# Shaping an antibody interface, one trial at a time

Target, CDP-6-deoxy-L-threo-D-glycero-4-hexulose-3-dehydrase reductase (possibly one domain of it): MTFTVRLLPENLEFTVEHGQTVLDAAIRQQIPFPYRCRVGACGMCLCKKLSGEVSYQLEPMLTEEEQSQGWIFSCQAYAQTHLVLTWDE

Starting antibody Fv: VH: QVQLQQSGGGSVKPGGSLKLSCSASGFKSGIVFDSWVRQTPEKRLEWVASMNVLDHTEYPDTVKGRFTISRDTVKNIVYLQMSSLRSEDTAMYYCVRNYGLDEYWGQGTTVTVSS VL: DVLLTQTPLSLPVSLGEQASISCRSSQSLLDSYGINQLEWYLQKPGQSPKLLIYKASNRQSGVPDRFSGSGSGTDFTLKISRVEAEDLGIYYCFQALHSPPTFGGGTKLEIK

In silico complex, binder last:
């Protein structure tokens, strides 16, 4: 099962396969995506989900309020649907 | 124009306090990662604070407990509160903002700690 | 802490010569994705540092192609194929893969 991620504001698209995080898929497809720590601690991989659903293997360092507002750690998040993500609002 | 404009430096005796300001202008609404980096008189660069968009902060052991990064999101100002200052804290202090794939540096503010 | 050791500390060159600056890390900078997380900065006289190279070999937007980065793991090199007057200043390598983020000690590029 693969899903499409649309990344705004650049309006880039890439695919995410089962078992890949959003960041892993972006890196393997050479999509420019900010990150430094890779473990979800520093926040360089934070982005905002405009549509779709994600899951995590371990609870992310986000409150329930932050998750409901659409915040995701792209380095830990697995797509459950097609996604639209943004670095801007 | 995107700009980081710094203020708040100066001279202070050991044990004193200063608060540095970094005014951010021209940025679109979005996800930022803010840091403070200092440059010693010997031209060594040292990271001294960072804060992500969710206000999670980090500090090196050399300043932990003495320095605090914070911000006012309404005014778009990033602060560095410095206390218990030592002569070793004498440096040019830069605010740094990462915004998407771009990185911006302020012009620098000098802090001098001497008796 | 990760120690980044730069050589040489000072590099006098003639305009048009090639320059080469080395950065050695006390720990590997290869991340779990197989990417070397090393950056190069240039600080020109009177200016703030400016990012030149990220992920060891990628030029930041606006950086001339005479700048190239290479290396892997613990050993990295920045090369300038033909030095111009605007390239003078202090070059720093930097890592943030390992906490805390650390800079190299700097290499001053100056005219003979």
């Amino acid at each position: 099962m693969t899903f499409t991620v649309r990344l705004l504001p650049e309006n880039l698209e890439f695919t995410v396969e089962h078992g890949q995080t959003v960041l892993d898929a972006a890196i393997r497809q050479q999509i420019p995506f900010p990150y430094r720590c890779r473990v979800g601690a520093c926040g360089m991989c934070l982005c905002k989900k405009l549509s779709g659903e994600v899951s995590y293997q371990l609870e992310p360092m986000l409150t329930e309020e932050e998750q409901s507002q659409g915040w995701i750690f792209s380095c830990q998040a697995y797509a459950q649907t097609h996604l639209v993500l943004t670095w801007d609002e | 124009q995107v700009q980081l404009q710094q203020s708040g430096g100066g001279s202070v005796k050991p044990g004193g306090s200063l608060k540095l300001s970094c005014s951010a202008s021209g940025f679109k609404s979005g996800i930022v990662f803010d840091s403070w980096v200092r440059q010693t008189p010997e031209k060594r660069l040292e990271w001294v604070a960072s804060m992500n968009v969710l206000d999670h902060t980090e500090y090196p052991d050399t300043v932990k407990g003495r320095f605090t990064i914070s911000r006012d999101t309404v005014k778009n100002i990033v602060y560095l509160q410095m206390s218990s200052l030592r002569s070793e804290d004498t440096a040019m202090y830069y605010c740094v903002r990462n915004y998407g794939l771009d990185e911006y540096w302020g012009q620098g503010t000098t802090v001098t700690v001497s008796s | 802490d990760v120690l980044l050791t730069q050589t040489p500390l000072s590099l006098p060159v003639s305009l048009g010569e090639q320059a080469s600056i080395s950065c050695r890390s006390s720990q590997s900078l290869l991340d779990s994705y197989g990417i070397n997380q090393l950056e190069w900065y240039l600080q020109k006289p009177g200016q703030s540092p400016k990012l030149l190279i990220y992920k060891a070999s990628n030029r930041q937007s606006g950086v001339p192609d005479r700048f190239s980065g290479s290396g892997s793991g613990t050993d990295f090199t920045l090369k300038i194929s033909r030095v111009e007057a605007e390239d003078l200043g202090i070059y720093y390598c930097f890592q943030a893969l390992h906490s805390p983020p650390t800079f190299g000690g700097g290499t001053k590029l100056e005219i003979k």

Binder residues are marked HC (heavy chain) or LC (light chain) and numbered sequentially along each chain; unmarked residues belong to the target. All structures and binding outcomes here come from computation, not measurement.

The site includes a loop running from P32 to M44, a hydrophobic patch around L46, W71 and W87, and a helix bearing L23, D24 and I27. Initially, HC CDR-H1 and CDR-H2 cover the patch, LC CDR-L1 reaches the helix, and both chains meet the loop.

Each trial alters the incumbent, the best design so far, and is compared with it. Replacements carry forward only when they produce a new incumbent.

## Trial 1

Is predicted binding lost with HC V53T + HC G100K?

Result: No, it's gained, and this becomes the incumbent. In CDR-H3, HC G100 only grazes P34, whereas lysine forms salt bridges with E10 and D88 and lies against W87. HC T53 keeps valine's contact with W71, and HC S29 gains a backbone hydrogen bond with E89. Charge pairing is a plausible cause, though neither replacement is tested alone.

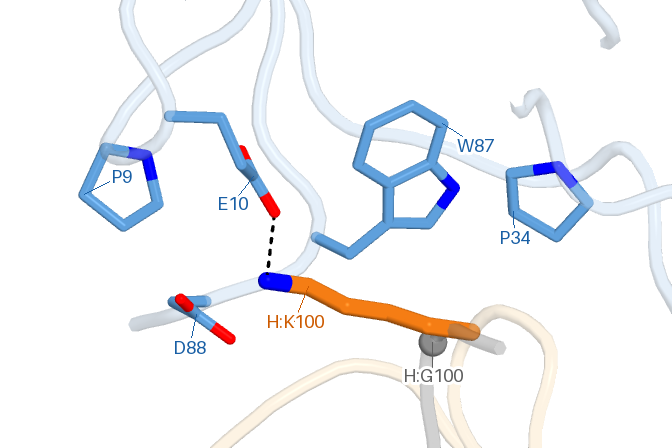
HC G100K with the old side chain in gray, the new in orange, and target residues, including E10, W87 and D88, in blue. Dashes in these pictures mark polar contacts in a single prediction; the text counts only contacts that most of the models share.

## Trial 2

Would HC I31Y help or hurt the predicted interaction?

Result: Hurt, so the incumbent stays. In CDR-H1, isoleucine rests on L46, C47, W71 and W87. Tyrosine keeps the backbone hydrogen bond with W87 but leaves L46 and reaches K48 and E89, suggesting that its ring is too large to settle into the patch.

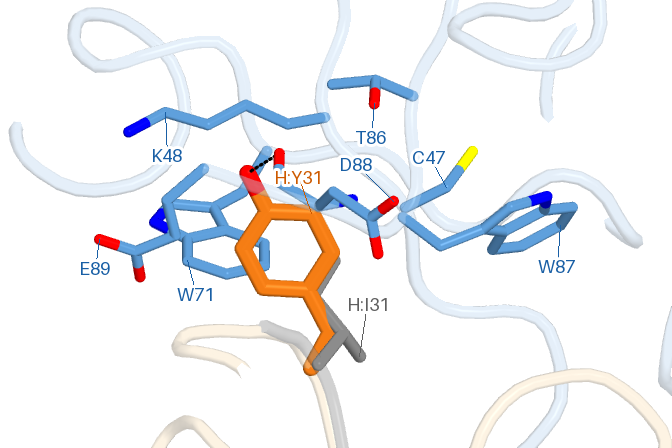
HC I31Y beside K48, W71, W87 and E89.

## Trial 3

Does HC I31E + HC L101I hurt predicted binding?

Result: Yes, badly, and both are discarded. HC E31 loses L46 and C47 and sets a charge against W71 and W87, probably a poor match. In CDR-H3, HC I101 keeps leucine's contact with P32 but trades P34 for F33. The HC S29 bond with E89 also disappears.

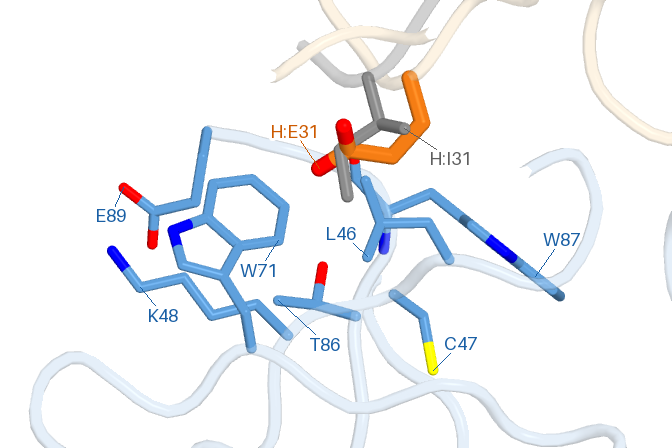
HC I31E beside L46, W71 and W87.

## Trial 4

Any predicted binding penalty from HC I31V + HC E58W?

Result: None; it's a bonus, and we have a new incumbent. The smaller HC V31 gives up C47 but keeps L46, W71, W87 and the backbone bond. In CDR-H2, HC E58 hardly reaches A41, while tryptophan lies against V39. That added hydrophobic contact may help, but either replacement could be responsible.

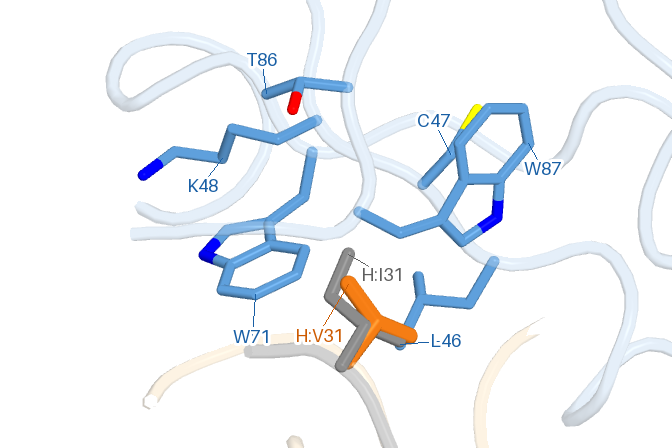
HC I31V beside L46, W71 and W87.

## Trial 5

Is predicted binding lost with LC S99L?

Result: No, it's roughly preserved, and the incumbent stands. Serine in CDR-L3 only brushes V39 and G40. Leucine makes firmer contact with V39, to no evident benefit.

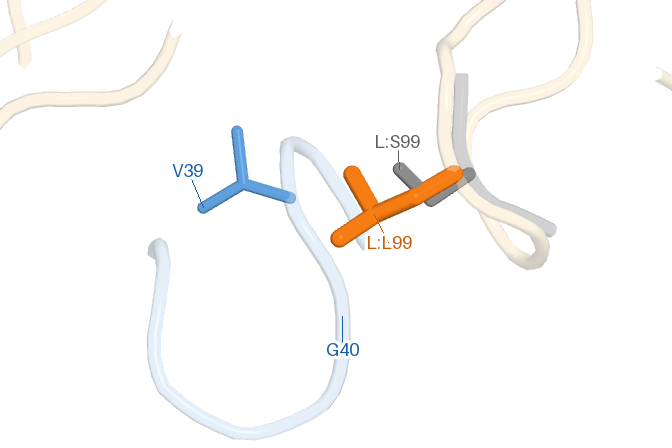
LC S99L beside V39 and G40.

## Trial 6

Would HC S29T + HC V31P help or hurt the modelled interaction?

Result: Hurt; neither is kept. Proline still touches L46 and W71, but valine's packing and backbone bond with W87 are gone. HC T29 loses serine's backbone bond with E89. Proline has no amide hydrogen and restricts the backbone, so it may unsettle this whole stretch.

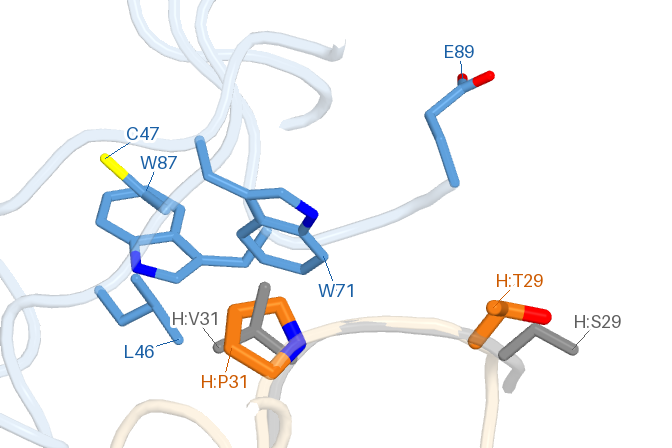
HC V31P + HC S29T beside L46, W71, W87 and E89.

## Trial 7

Does LC Y33F hurt predicted binding?

Result: No, it's essentially unchanged, and tyrosine stays. Both rings rest on the helix at L23, D24 and I27, and phenylalanine also meets Y35. The hydroxyl appears dispensable in this incumbent.

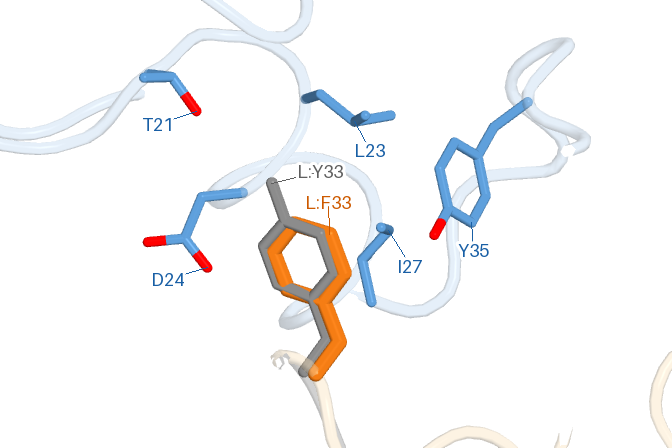
LC Y33F beside L23, D24, I27 and Y35.

## Trial 8

Any predicted binding penalty from LC A96G?

Result: None; it's a gain, making this the incumbent. Alanine in CDR-L3 only skims C37 through G40, while glycine forms a backbone hydrogen bond with G40. LC Y33 also gains a hydrogen bond to the C75 backbone, and LC Q37 settles against C37. Removing the methyl group probably lets the loops fit together more closely.

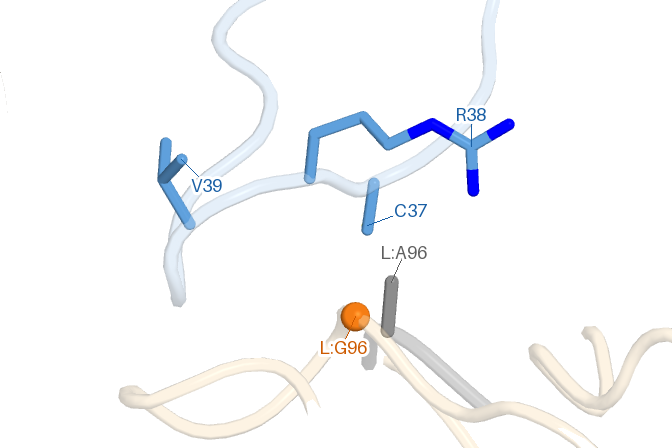
LC A96G beside C37, R38 and V39.

## Trial 9

Is predicted binding lost with HC F33V + HC E103D?

Result: Yes, it declines, and the incumbent holds. HC F33 spans R38, V39, G43 and M44; valine reaches only M44. HC E103 forms salt bridges with R36 and R38; aspartate keeps only R38. Both new side chains seem too short.

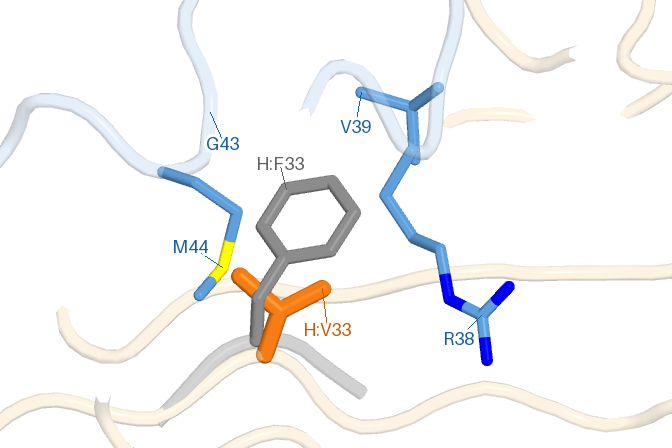
HC F33V beside R38, V39, G43 and M44.

## Trial 10

Would LC D31L + LC G96Q help or hurt the predicted interaction?

Result: Hurt, so both are dropped. LC L31 touches Y35 and R38 but cannot make aspartate's hydrogen bond to Y35. LC Q96 exchanges the backbone bond with G40 for a hydrogen bond to R36, and HC F33 loses R38 and V39. Glutamine may crowd the target loop, though its effect is not isolated.

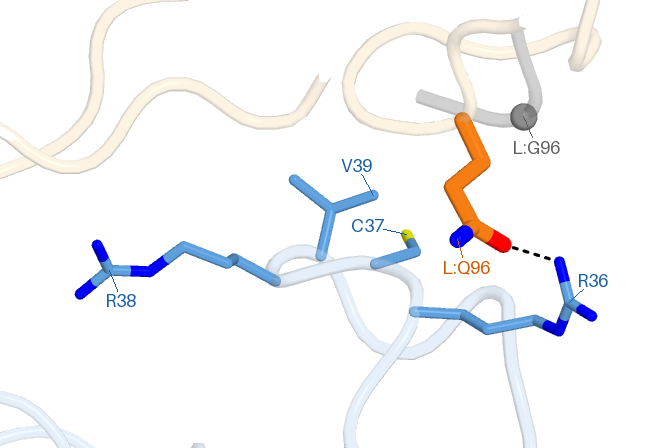
LC G96Q beside R36, C37, R38 and V39.

## Trial 11

Does HC S50A + HC H56V hurt modelled binding?

Result: Yes, it does, leaving the incumbent in place. In CDR-H2, HC H56 lies against M61, while valine finds no stable partner. HC A50, like serine, scarcely meets V39. Losing M61 is the visible cost, although the missing serine hydroxyl could matter within the antibody.

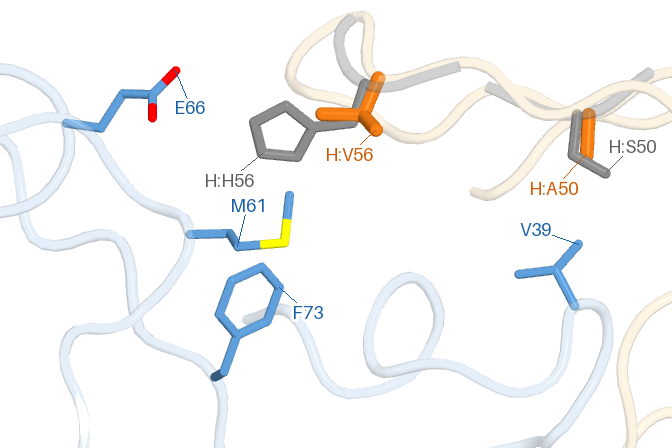
HC H56V + HC S50A beside V39, M61, E66 and F73.

## Trial 12

Any predicted binding penalty from HC L54Q + LC F94L?

Result: Yes, a large one; neither is kept. HC L54 rests on L46, E66 and W71. Glutamine retains the L46 and W71 packing and adds hydrogen bonds to E66 and W71, but these may not repay the cost of burying a polar group. LC L94 also gives up most of phenylalanine's contact with R38.

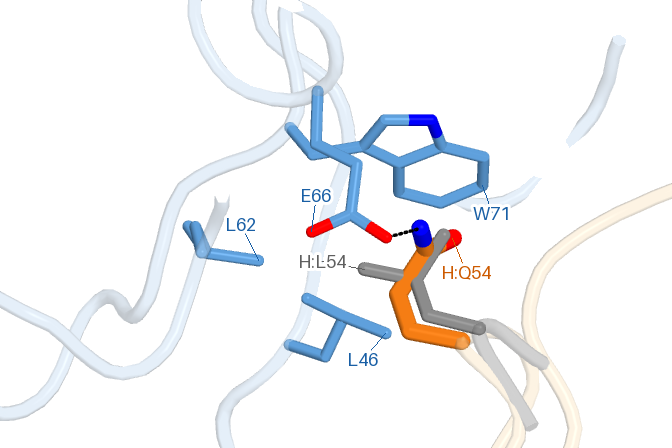
HC L54Q beside L46, E66 and W71.

## Trial 13

Is predicted binding lost with HC K100R + LC G96A?

Result: Yes, it falls, and the incumbent remains. Arginine preserves the salt bridges with E10 and D88 and adds a hydrogen bond to the L8 backbone, but leaves P34. Restoring alanine removes the bonds from LC G96 to G40 and from LC Y33 to C75. Given trial 8, alanine is the likelier cause.

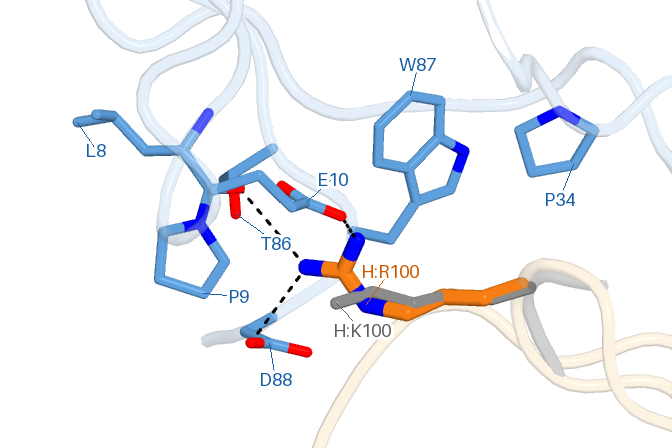
HC K100R beside L8, E10, P34 and D88.

## Trial 14

Would HC G30T + LC Y33V help or hurt the predicted interaction?

Result: Hurt; both are set aside. Where glycine makes little contact, HC T30 touches W71 and hydrogen-bonds to the backbone of W87 through E89, but HC S29 loses E89. LC V33 keeps only Y35, abandoning the helix and C75. Since phenylalanine is tolerated in trial 7, the ring may be what matters.

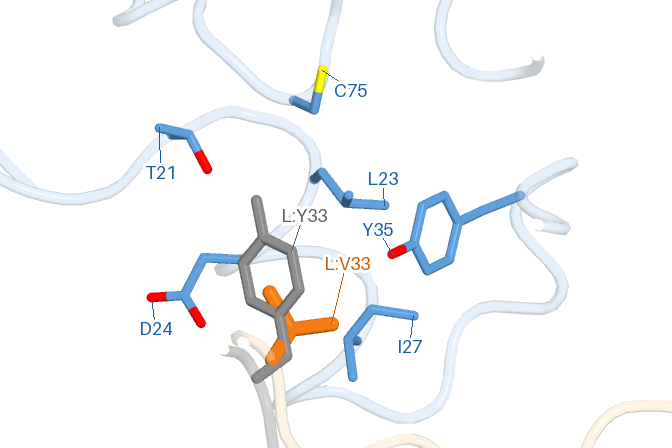
LC Y33V beside L23, D24, I27, Y35 and C75.

## Trial 15

Does HC W58Q + HC L101F hurt predicted binding?

Result: Yes, it weakens, so the incumbent stays. HC Q58 only grazes V39, where tryptophan sits firmly, and HC F33 loses V39 too. HC F101 adds F33 to leucine's contacts with P32 and P34, which may not offset the looser hold on V39.

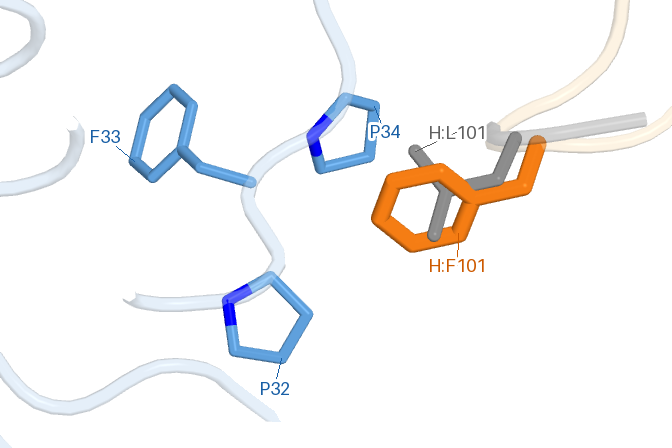
HC L101F beside P32, F33 and P34.

## Trial 16

Any predicted binding penalty from HC V31Y?

Result: Yes, a heavy one, and valine stays. Tyrosine keeps W71 and W87, spreads to K48, T86, D88 and E89, and hydrogen-bonds to the D88 backbone. Yet L46 is lost, as in trial 2, along with the LC Y33 bond to C75. Compact fit seems to outweigh wider contact.

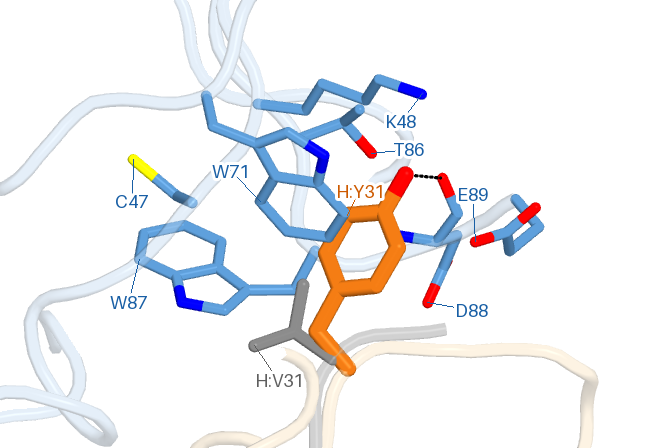
HC V31Y beside K48, W71, W87 and D88.

## Trial 17

Is predicted binding lost with HC V31M + LC S99K?

Result: Yes, it drops sharply, and both are discarded. Methionine keeps W71 and W87 but trades L46 for C47 and E89, suggesting that hydrophobicity alone is insufficient. LC K99, like serine, hardly meets V39 or G40, so contacts reveal little about its share.

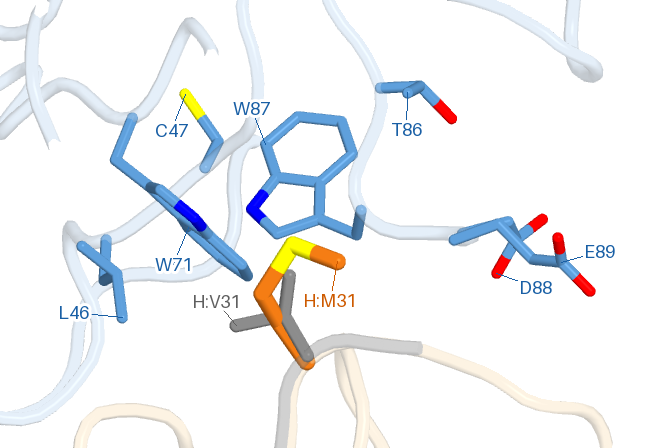
HC V31M beside L46, C47, W71, W87 and E89.

## What this target wants

The best design comes from trial 8 and is predicted to bind far better than the start, with a confidently modelled interface. It carries HC I31V + HC V53T + HC E58W + HC G100K + LC A96G.

Final design: VH: QVQLQQSGGGSVKPGGSLKLSCSASGFKSGVVFDSWVRQTPEKRLEWVASMNTLDHTWYPDTVKGRFTISRDTVKNIVYLQMSSLRSEDTAMYYCVRNYKLDEYWGQGTTVTVSS VL: DVLLTQTPLSLPVSLGEQASISCRSSQSLLDSYGINQLEWYLQKPGQSPKLLIYKASNRQSGVPDRFSGSGSGTDFTLKISRVEAEDLGIYYCFQGLHSPPTFGGGTKLEIK

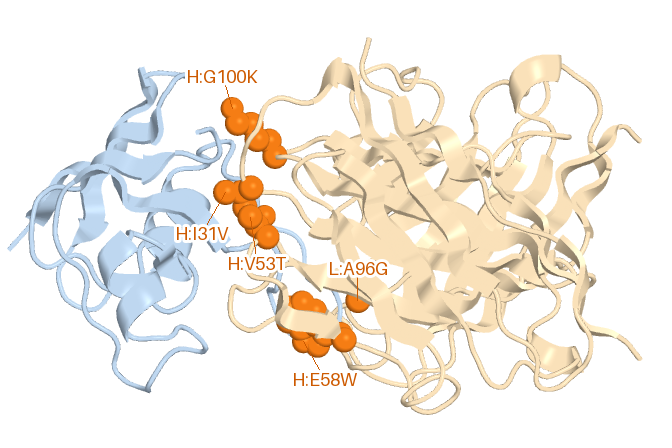
The final complex, with the target in pale blue, the binder in pale orange, and side chains that differ from the start as orange spheres.

On the hydrophobic patch, the predictions favor a compact, branched residue at HC 31, valine or isoleucine, that touches L46 while bonding to the W87 backbone. Leucine suits neighboring HC 54. Around the target loop, they favor aromatics at HC 33, HC 58 and LC 94, and glycine at LC 96 to approach G40. An aromatic at LC 33 covers the helix.

The favored designs also pair charges: HC K100 with E10 and D88, and HC E103 and LC E39 with R36 and R38. Many of these preferences rest on paired replacements and remain tentative; those against tyrosine at HC 31 and for glycine at LC 96 are tested alone.

The predictions argue against long, bulky or charged residues and proline at HC 31, side chains at LC 96, and shortening residues that already reach their partners. Extra contacts alone do not ensure better predicted binding.